Biochemist: The target is a maltose/galactoside acetyltransferase domain-containing protein from Actinomycetes: MCDDPSVGEQADRLARGEWYLDDDELRERRLECWRRLDSFNGAAADDDAVRSRALASLFGEVGDGALVVPRFQCSYGHNIRLGASAFVNANGFFMDDALITIGADVRIGPGAQLMTALHPVDDHRRRREGWERAAPIVIGENTWLGASVTVGAGVSIGHNAVIGAGSVVLHDIPDHVVAAGSPARVIRRTPAEVEGLQREH

The starting binder is a nanobody: QVQLVESGGGLVQPGGSLRLSCVASGFTLSKSQVNWFRQAPGKEREFVAGVILIVSYTYYADSVKGRFTVSRDDAKNTVYLQMNSLKPEDTGVYYCKRIDVLRGEDLWGQGTQVTVSS

Co-folded model of the target and the binder:
Amino acid sequence: MCDDPSVGEQADRLARGEWYLDDDELRERRLECWRRLDSFNGAAADDDAVRSRALASLFGEVGDGALVVPRFQCSYGHNIRLGASAFVNANGFFMDDALITIGADVRIGPGAQLMTALHPVDDHRRRREGWERAAPIVIGENTWLGASVTVGAGVSIGHNAVIGAGSVVLHDIPDHVVAAGSPARVIRRTPAEVEGLQREH
Amino acid sequence: QVQLVESGGGLVQPGGSLRLSCVASGFTLSKSQVNWFRQAPGKEREFVAGVILIVSYTYYADSVKGRFTVSRDDAKNTVYLQMNSLKPEDTGVYYCKRIDVLRGEDLWGQGTQVTVSS
């Protein structure tokens, strides 16, 4: 029993982006995540030390000066990598069934949803049978997500980008742009160098 | 049209080395997730190694850990599988696969033969 070669097989398939079926091991990993979330979300309002330790235990990586405002929710926790001085405002929901990598100095508005998990879209039989997979999300440094932004599985958002509040990001977003909408589209570029911008017109 | 093409296979003695290449055309590979599989005659394809290229995160089957290494060359739109300390049980056709969750279908290469034999 202890040496069963099938132990952890579905977690391995999930980790490599393949189709998998949920199993007891994965359910136990999510339950452990919920216990760690209880510690994070349950810390007393002024107890930054307890909250910081809980976050470091919950996430796979927490950079110096990074901050997450409670309440927070995620599926596993250990697949979240939060860069230095990154800020996640209240009510973040990061489904980290695959890696979620947040660059340094990223600012995430309240109610953001980063959704790595997927079910079959066209294969109705496999969806009924419970097959899943997940794809990573990457957010480049110094990017700002407005309130209530949703990011779909497999999306990369570049650095120095701005995503308007309420947007649904279903495709990659380049560096140095403002994007918004459902689905989000590039509205304009931002300057690569911030100096006295002139209004022309 | 998009495709993956594997190369670098061949006949090698036990303990030898080979480097396989997986070259993409028609799309940029550096934002993809790529898995290597192998298939011995009469057996199912089995996972060997993989990489999430955008974050340079590599992972390996237990049977090849410490012997195989995944690397990349973005300028050549290529992922490599360096296979060291080869054993007869490493014999098979090696495939690379790009995972494309947004389109719902993964892309397979056509394979390259690796034979480890004395």
């Amino acid at each position: 029993m202890c040496d069963d070669p099938s132990v952890g097989e579905q977690a391995d398939r999930l980790a490599r982006g393949e189709w998998y079926l949920d199993d007891d091991e994965l359910r136990e990993r999510r339950l452990e995540c919920w216990r760690r979330l209880d510690s994070f979300n349950g810390a007393a309002a002024d107890d930054d030390a307890v909250r910081s330790r809980a976050l470091a235990s919950l996430f796979g990586e927490v950079g110096d000066g990074a901050l997450v405002v409670p309440r927070f929710q995620c599926s596993y926790g250990h697949n979240i990598r939060l860069g230095a001085s990154a800020f996640v405002n209240a009510n973040g929901f990061f489904m980290d069934d695959a890696l979620i990598t947040i660059g340094a100095d990223v600012r995430i508005g309240p109610g953001a949803q980063l959704m790595t998990a997927l079910h079959p879209v066209d294969d109705h039989r496999r969806r009924r049978e419970g097959w899943e997979r997940a794809a990573p999300i990457v957010i480049g440094e110094n990017t700002w997500l407005g309130a209530s932004v949703t990011v779909g599985a497999g999306v990369s958002i570049g650095h120095n980008a701005v995503i308007g509040a309420g947007s649904v990001v279903l495709h990659d977003i380049p560096d140095h742009v403002v994007a918004a909408g459902s689905p989000a589209r590039v509205i304009r570029r931002t300057p690569a160098e911030v100096e006295g911008l002139q209004r022309e017109h | 049209q998009v495709q993956l093409v594997e190369s670098g296979g061949g006949l090698v003695q036990p303990g030898g080395s080979l480097r396989l290449s997986c070259v993409a055309s028609g799309f940029t590979l550096s934002k993809s997730q790529v898995n290597w599989f192998r298939q011995a005659p009469g057996k199912e394809r089995e996972f060997v190694a993989g990489v999430i290229l955008i974050v340079s995160y590599t992972y390996y089957a237990d049977s090849v850990k410490g012997r195989f290494t995944v690397s990349r060359d973005d300028a050549k739109n290529t992922v490599y599988l360096q296979m060291n300390s080869l054993k007869p049980e490493d014999t098979g056709v090696y495939y690379c696969k790009r995972i494309d969750v947004l389109r719902g279908e993964d892309l397979w290469g056509q394979g390259t033969q690796v034979t480890v034999s004395s």

How does it sit?

Structural biologist: All structures and binding outcomes here are computed, not measured, and numbering is sequential along each chain. In CDR1, the binder's Q33 and N35 hydrogen-bond to the backbone of target R16, and N35 also bonds to E18. Framework F47 rests on R16, while CDR2 lies across target R16, L99, T101, P136 and V138. In CDR3, K97 and D106 form salt bridges with target E18 and R133 respectively, I99 meets G17, and V101 meets L118 and A135.

Biochemist: In CDR2, I52 rests on target P136 and Y57 on L99. What is the predicted outcome of I52M with Y57F?

Structural biologist: A large reduction from the start. M52 only grazes target A15 and L99, F57 makes no lasting contact, and binder V55 leaves T101. Branched isoleucine may fit the proline better than flexible methionine, or the tyrosine hydroxyl may matter; the pair cannot separate these.

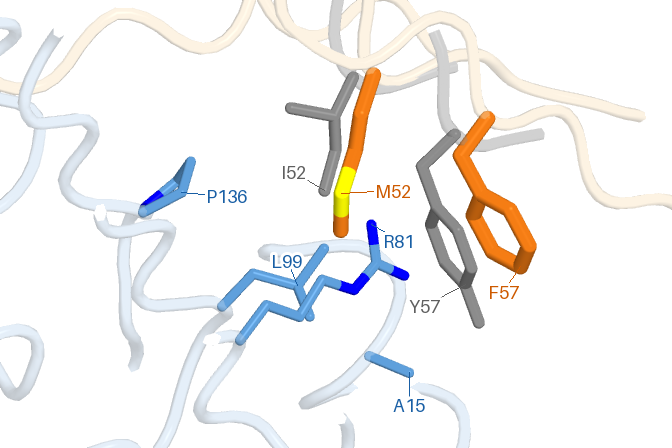
I52M and Y57F near target A15, L99 and P136, with old side chains gray, new ones orange and target residues blue. Throughout, dashed lines are the polar contacts of just the one model drawn; only those that persist from model to model count as bonds in the text.

Biochemist: Q33 bonds to the target's R16 backbone, and L102 in CDR3 just brushes A153 and L170. Is the design with Q33F and L102K predicted to bind more strongly?

Structural biologist: Yes, and both mutations carry forward. F33 lies against target R16, G17 and P136, and K102 hydrogen-bonds to the L170 backbone. Binder K31 also gains a bond to the G154 backbone and a salt bridge with D172, though V55 and V101 give up some packing. Broader coverage and new polar anchors could both contribute.

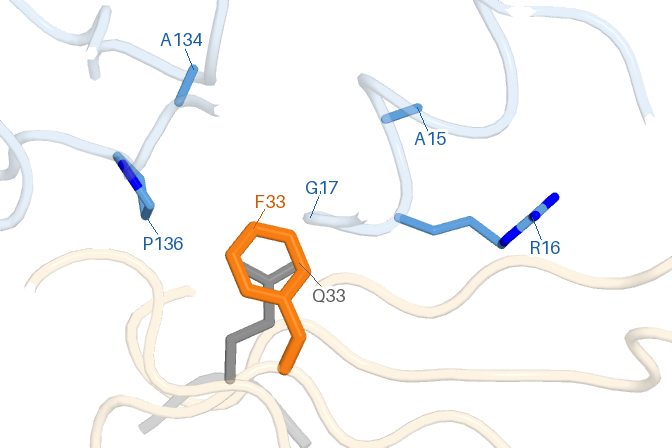
Q33F beside target R16, G17 and P136.

Biochemist: Y59 in CDR2 leans on target R16. Would you expect Y59Q to outperform the best design so far?

Structural biologist: No, it is predicted to underperform. Q59 hydrogen-bonds to R16, but nearby packing shifts and binder K31 loses its bond to G154. An aromatic face probably suits this arginine better than a flexible amide does.

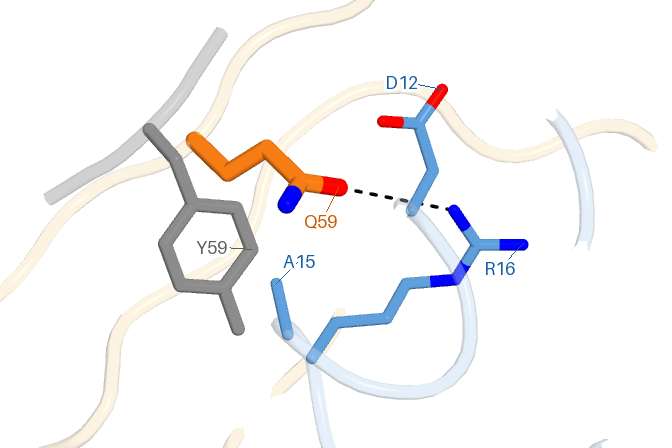
Y59Q near target D12, A15 and R16.

Biochemist: I54 in CDR2 now touches target P136 and V138. What do the predictions give for I54W?

Structural biologist: An improvement, so W54 stays. It covers target A135, P136 and G154 and hydrogen-bonds to the P136 backbone, while binder V55 also settles on P136. Tryptophan likely suits this patch because it offers both a broad nonpolar face and an NH for an exposed carbonyl.

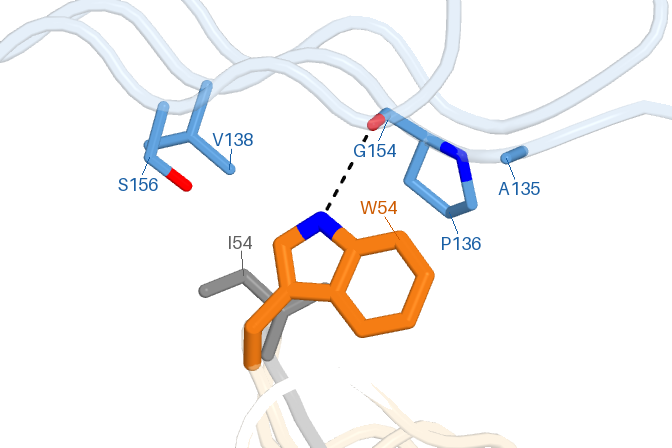
I54W among target A135, P136, V138 and G154.

Biochemist: G104 in CDR3 hardly reaches target R133. Should G104E bind more strongly?

Structural biologist: Yes, it appears stronger in the model and joins the best design so far. E104 hydrogen-bonds to the backbone of target V121 and D123 and lies against D122, while its own backbone bonds to R126. Backbone NH groups are good partners for a carboxylate, which seems to outweigh the negative charge of D123 nearby.

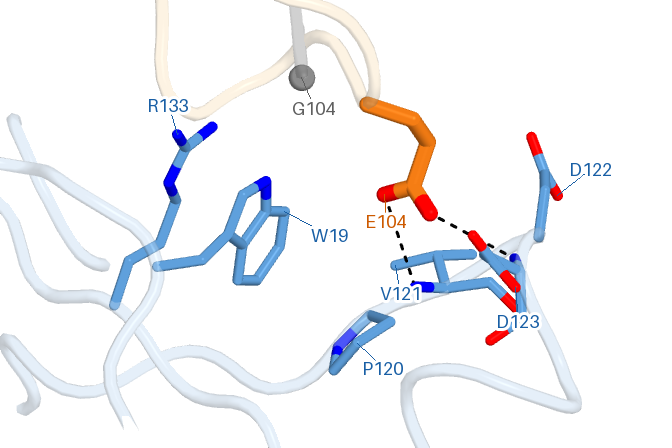
G104E beside target V121, D122 and D123.

Biochemist: F33 now covers target R16, G17, A135 and P136, and I99 sits on G17 and E18. Does F33L with I99V outperform the best design so far?

Structural biologist: No, predicted binding is far weaker. L33 keeps only R16, and V99 scarcely reaches G17, E18 and R133. Shrinking both side chains may leave the surface around G17 underfilled, though neither can be blamed individually.

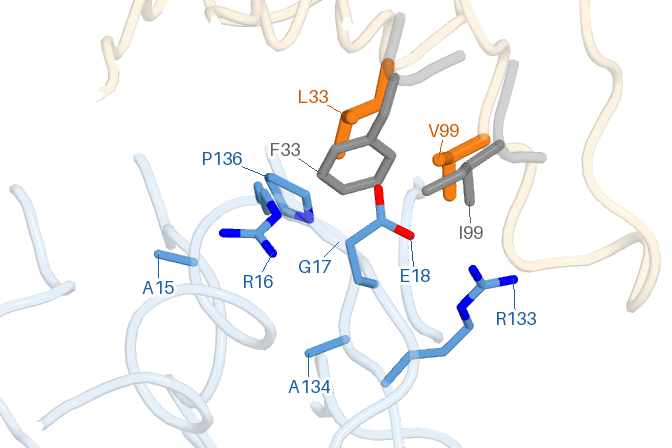
F33L and I99V around target R16, G17, E18 and P136.

Biochemist: What is the predicted outcome of I99F, replacing that same isoleucine on target G17 and E18?

Structural biologist: A reduction. F99 lies against target R133 instead, and binder V101 loses L118 and R133. Binder K97 also ends up near the like-charged R133. The ring seems to fit poorly here and disturb its neighbors.

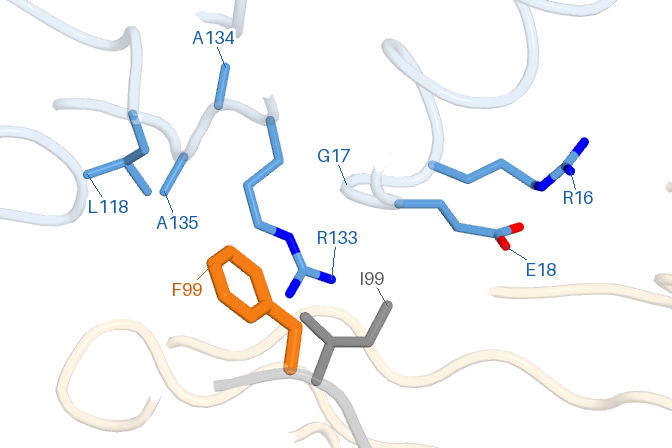
I99F near target G17, E18 and R133.

Biochemist: W54 holds target A135, P136 and G154, while V101 contacts L118, R133 and A135. Is W54I with V101F predicted to bind more strongly?

Structural biologist: No, much more weakly. F101 adds target G17 and A134, but I54 touches only V138, and binder K31, F33 and I52 all lose contacts. Giving up tryptophan probably explains part of the drop. Whatever F101 does alone, its wider reach does not compensate.

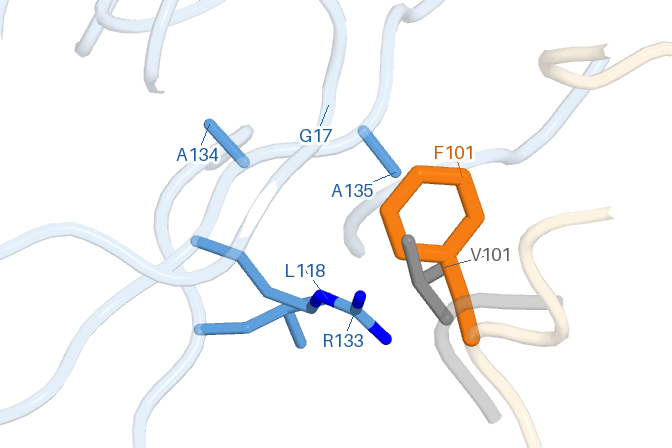
V101F among target G17, L118, R133, A134 and A135.

Biochemist: N35 bonds to target E18 and the R16 backbone, and E104 grips the loop from V121 to D123. Would N35H with E104G beat the best design so far?

Structural biologist: No, it is predicted to fall far short. H35 keeps the R16 bond but merely presses against E18, and G104 only skims W19 and R133. Losing glutamate's anchoring is a likely cost, and histidine may add another.

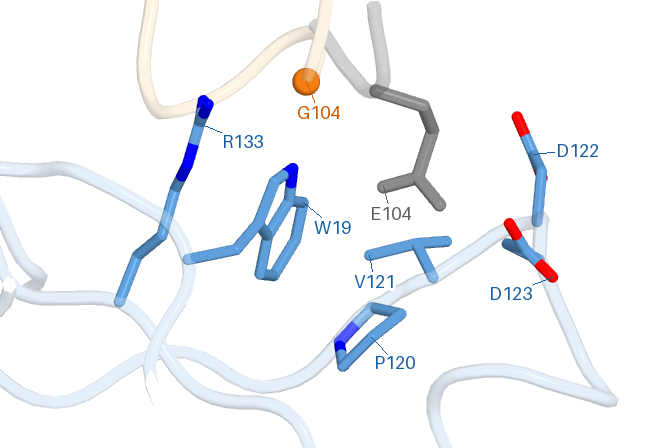
E104G beside target W19, V121, D122, D123 and R133.

Biochemist: Both N35 and Y59 contact target R16, and N35 also bonds to E18. What is the computed outcome of N35E with Y59E?

Structural biologist: A large reduction, with no reliable binding pose, so contacts cannot explain it. Acids might seem natural partners for R16, but E35 would sit near the acidic E18, and E59 would give up the aromatic face.

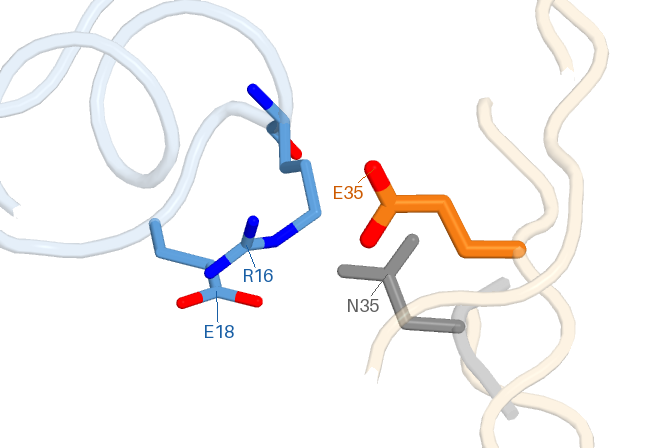
N35E with target R16 and E18.

Biochemist: Is the design with N35Y and I52Y expected to bind more strongly? Those replace the asparagine on target R16 and E18 and the isoleucine on P136.

Structural biologist: No, it comes out far weaker, and the prediction again settles on no dependable arrangement. The added rings may crowd the interface, but that is conjecture.

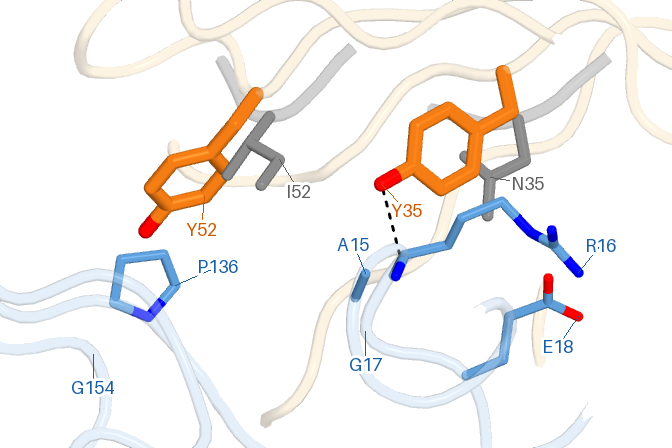
N35Y and I52Y with target R16, E18 and P136.

Biochemist: Does N35Y alone, at that contact with target R16 and E18, outperform the best design so far?

Structural biologist: No, it underperforms by a wide predicted margin. Y35 retains its contacts with R16 but loses the bond to E18, and a new backbone bond from binder E104 to target W19 does not rescue it. Tyrosine is probably too bulky to bridge the site as asparagine does.

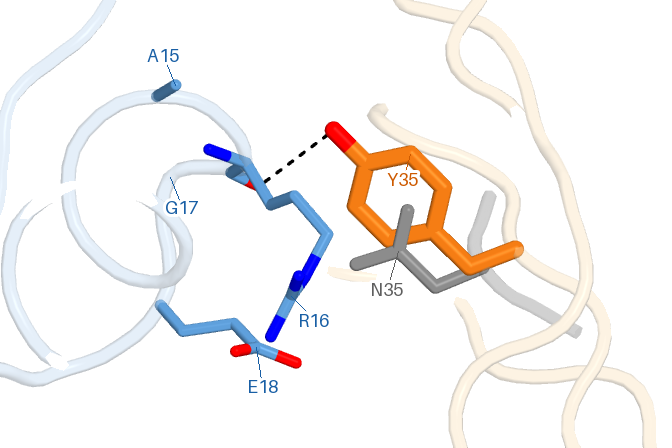
N35Y near target R16, G17 and E18.

Biochemist: F33 spans target R16, G17, A135 and P136. What is the predicted outcome of F33I?

Structural biologist: No meaningful shift, so F33 stays. Yet I33 only grazes R16 and G17, and binder V101 loses R133, so the contacts do not account for the tie. The ring appears dispensable, which casts suspicion on I99V in the earlier pairing with F33L, although leucine and isoleucine need not behave alike.

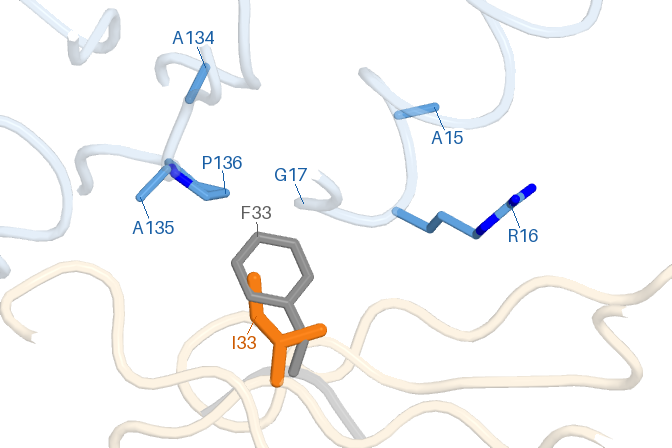
F33I near target R16, G17, A135 and P136.

Biochemist: E104 bonds to the backbone of target V121 and D123, close to D123's negative charge. Should E104L bind more strongly?

Structural biologist: No, it appears weaker in the model. L104 rests on target W19 without those hydrogen bonds, and binder V101 loses L118 and R133. Since glutamate beats both glycine and leucine, its advantage probably comes from polar bonding more than bulk.

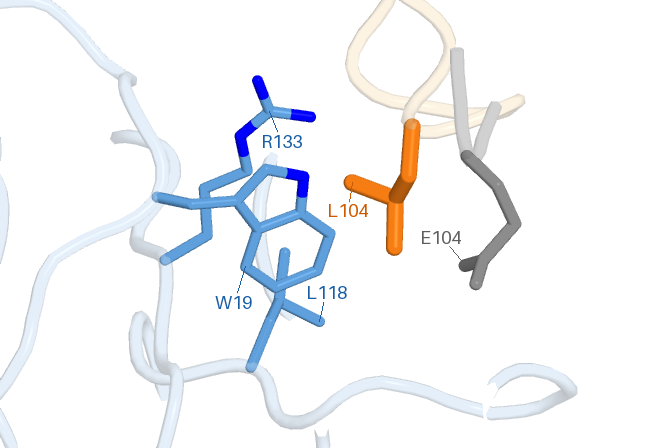
E104L near target W19, L118 and R133, with the old binder laid onto the new pose.

Biochemist: D100 in CDR3 makes only glancing contact with target R133. Would D100T outperform the best design so far?

Structural biologist: No, predicted binding is much weaker. T100 is just as peripheral, and binder V101 loses its packing on R133, which hardly explains so large a drop. Aspartate may help shape CDR3 or attract the arginine from a distance.

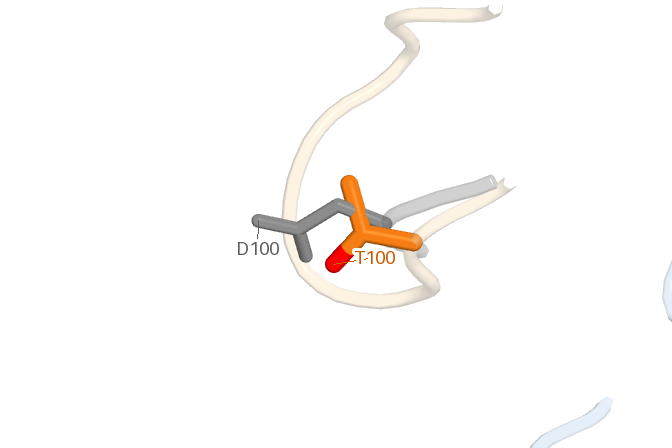
D100T, with no target residue close enough to be drawn.

Biochemist: What do the predictions give for N35S, where asparagine links target E18 and the R16 backbone?

Structural biologist: A reduction. S35 keeps no stable contact with the target, presumably because it is too short. Still, the penalty is milder than with tyrosine, which keeps R16, suggesting that excess bulk costs more here than a gap.

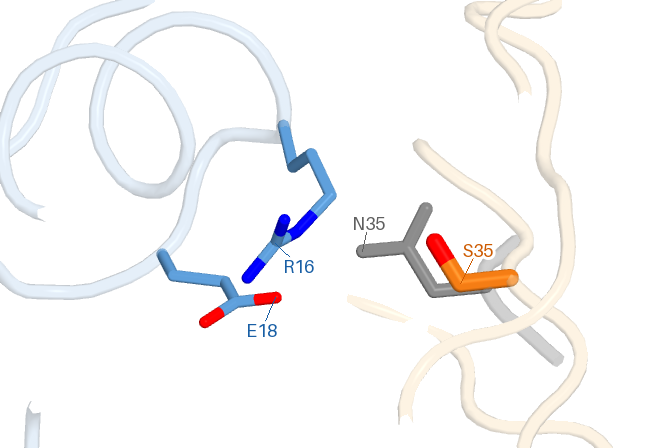
N35S with target R16 and E18.

Biochemist: Which design is best overall?

Structural biologist: The one carrying Q33F, I54W, L102K and G104E, which has a confidently modelled interface and is predicted to bind far better than the start: QVQLVESGGGLVQPGGSLRLSCVASGFTLSKSFVNWFRQAPGKEREFVAGVILWVSYTYYADSVKGRFTVSRDDAKNTVYLQMNSLKPEDTGVYYCKRIDVKREEDLWGQGTQVTVSS

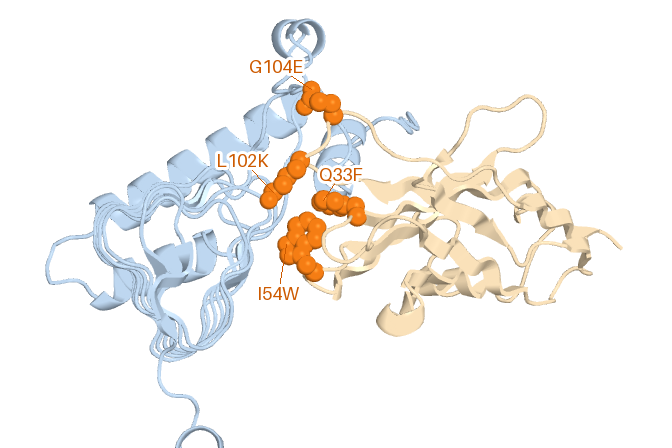
The final complex, with the target pale blue, the binder pale orange and side chains that differ from the start as orange spheres.

Biochemist: So what does this target want from a binder?

Structural biologist: Around target R16 to E18, the predictions favor a compact amide at binder position 35, an aromatic Y59 and a branched aliphatic I99. F47 and the K97 salt bridge accompany them, though neither is varied. Position 33 accepts phenylalanine or isoleucine.

Over target A135, P136 and G154, they favor W54, with its broad ring and hydrogen-bond donor. At the V121 to D123 loop, they favor E104 as a backbone acceptor despite the nearby acid. K31 and K102 add polar links around target L170 and D172, though their separate contributions are unknown.

The predictions argue against tyrosine or serine at 35, glutamine at 59, phenylalanine at 99, leucine or glycine at 104, and threonine at 100, even though D100 hardly meets the target. I52, Y57 and V101 are safest kept, with the caveat that their replacements appear only in pairs.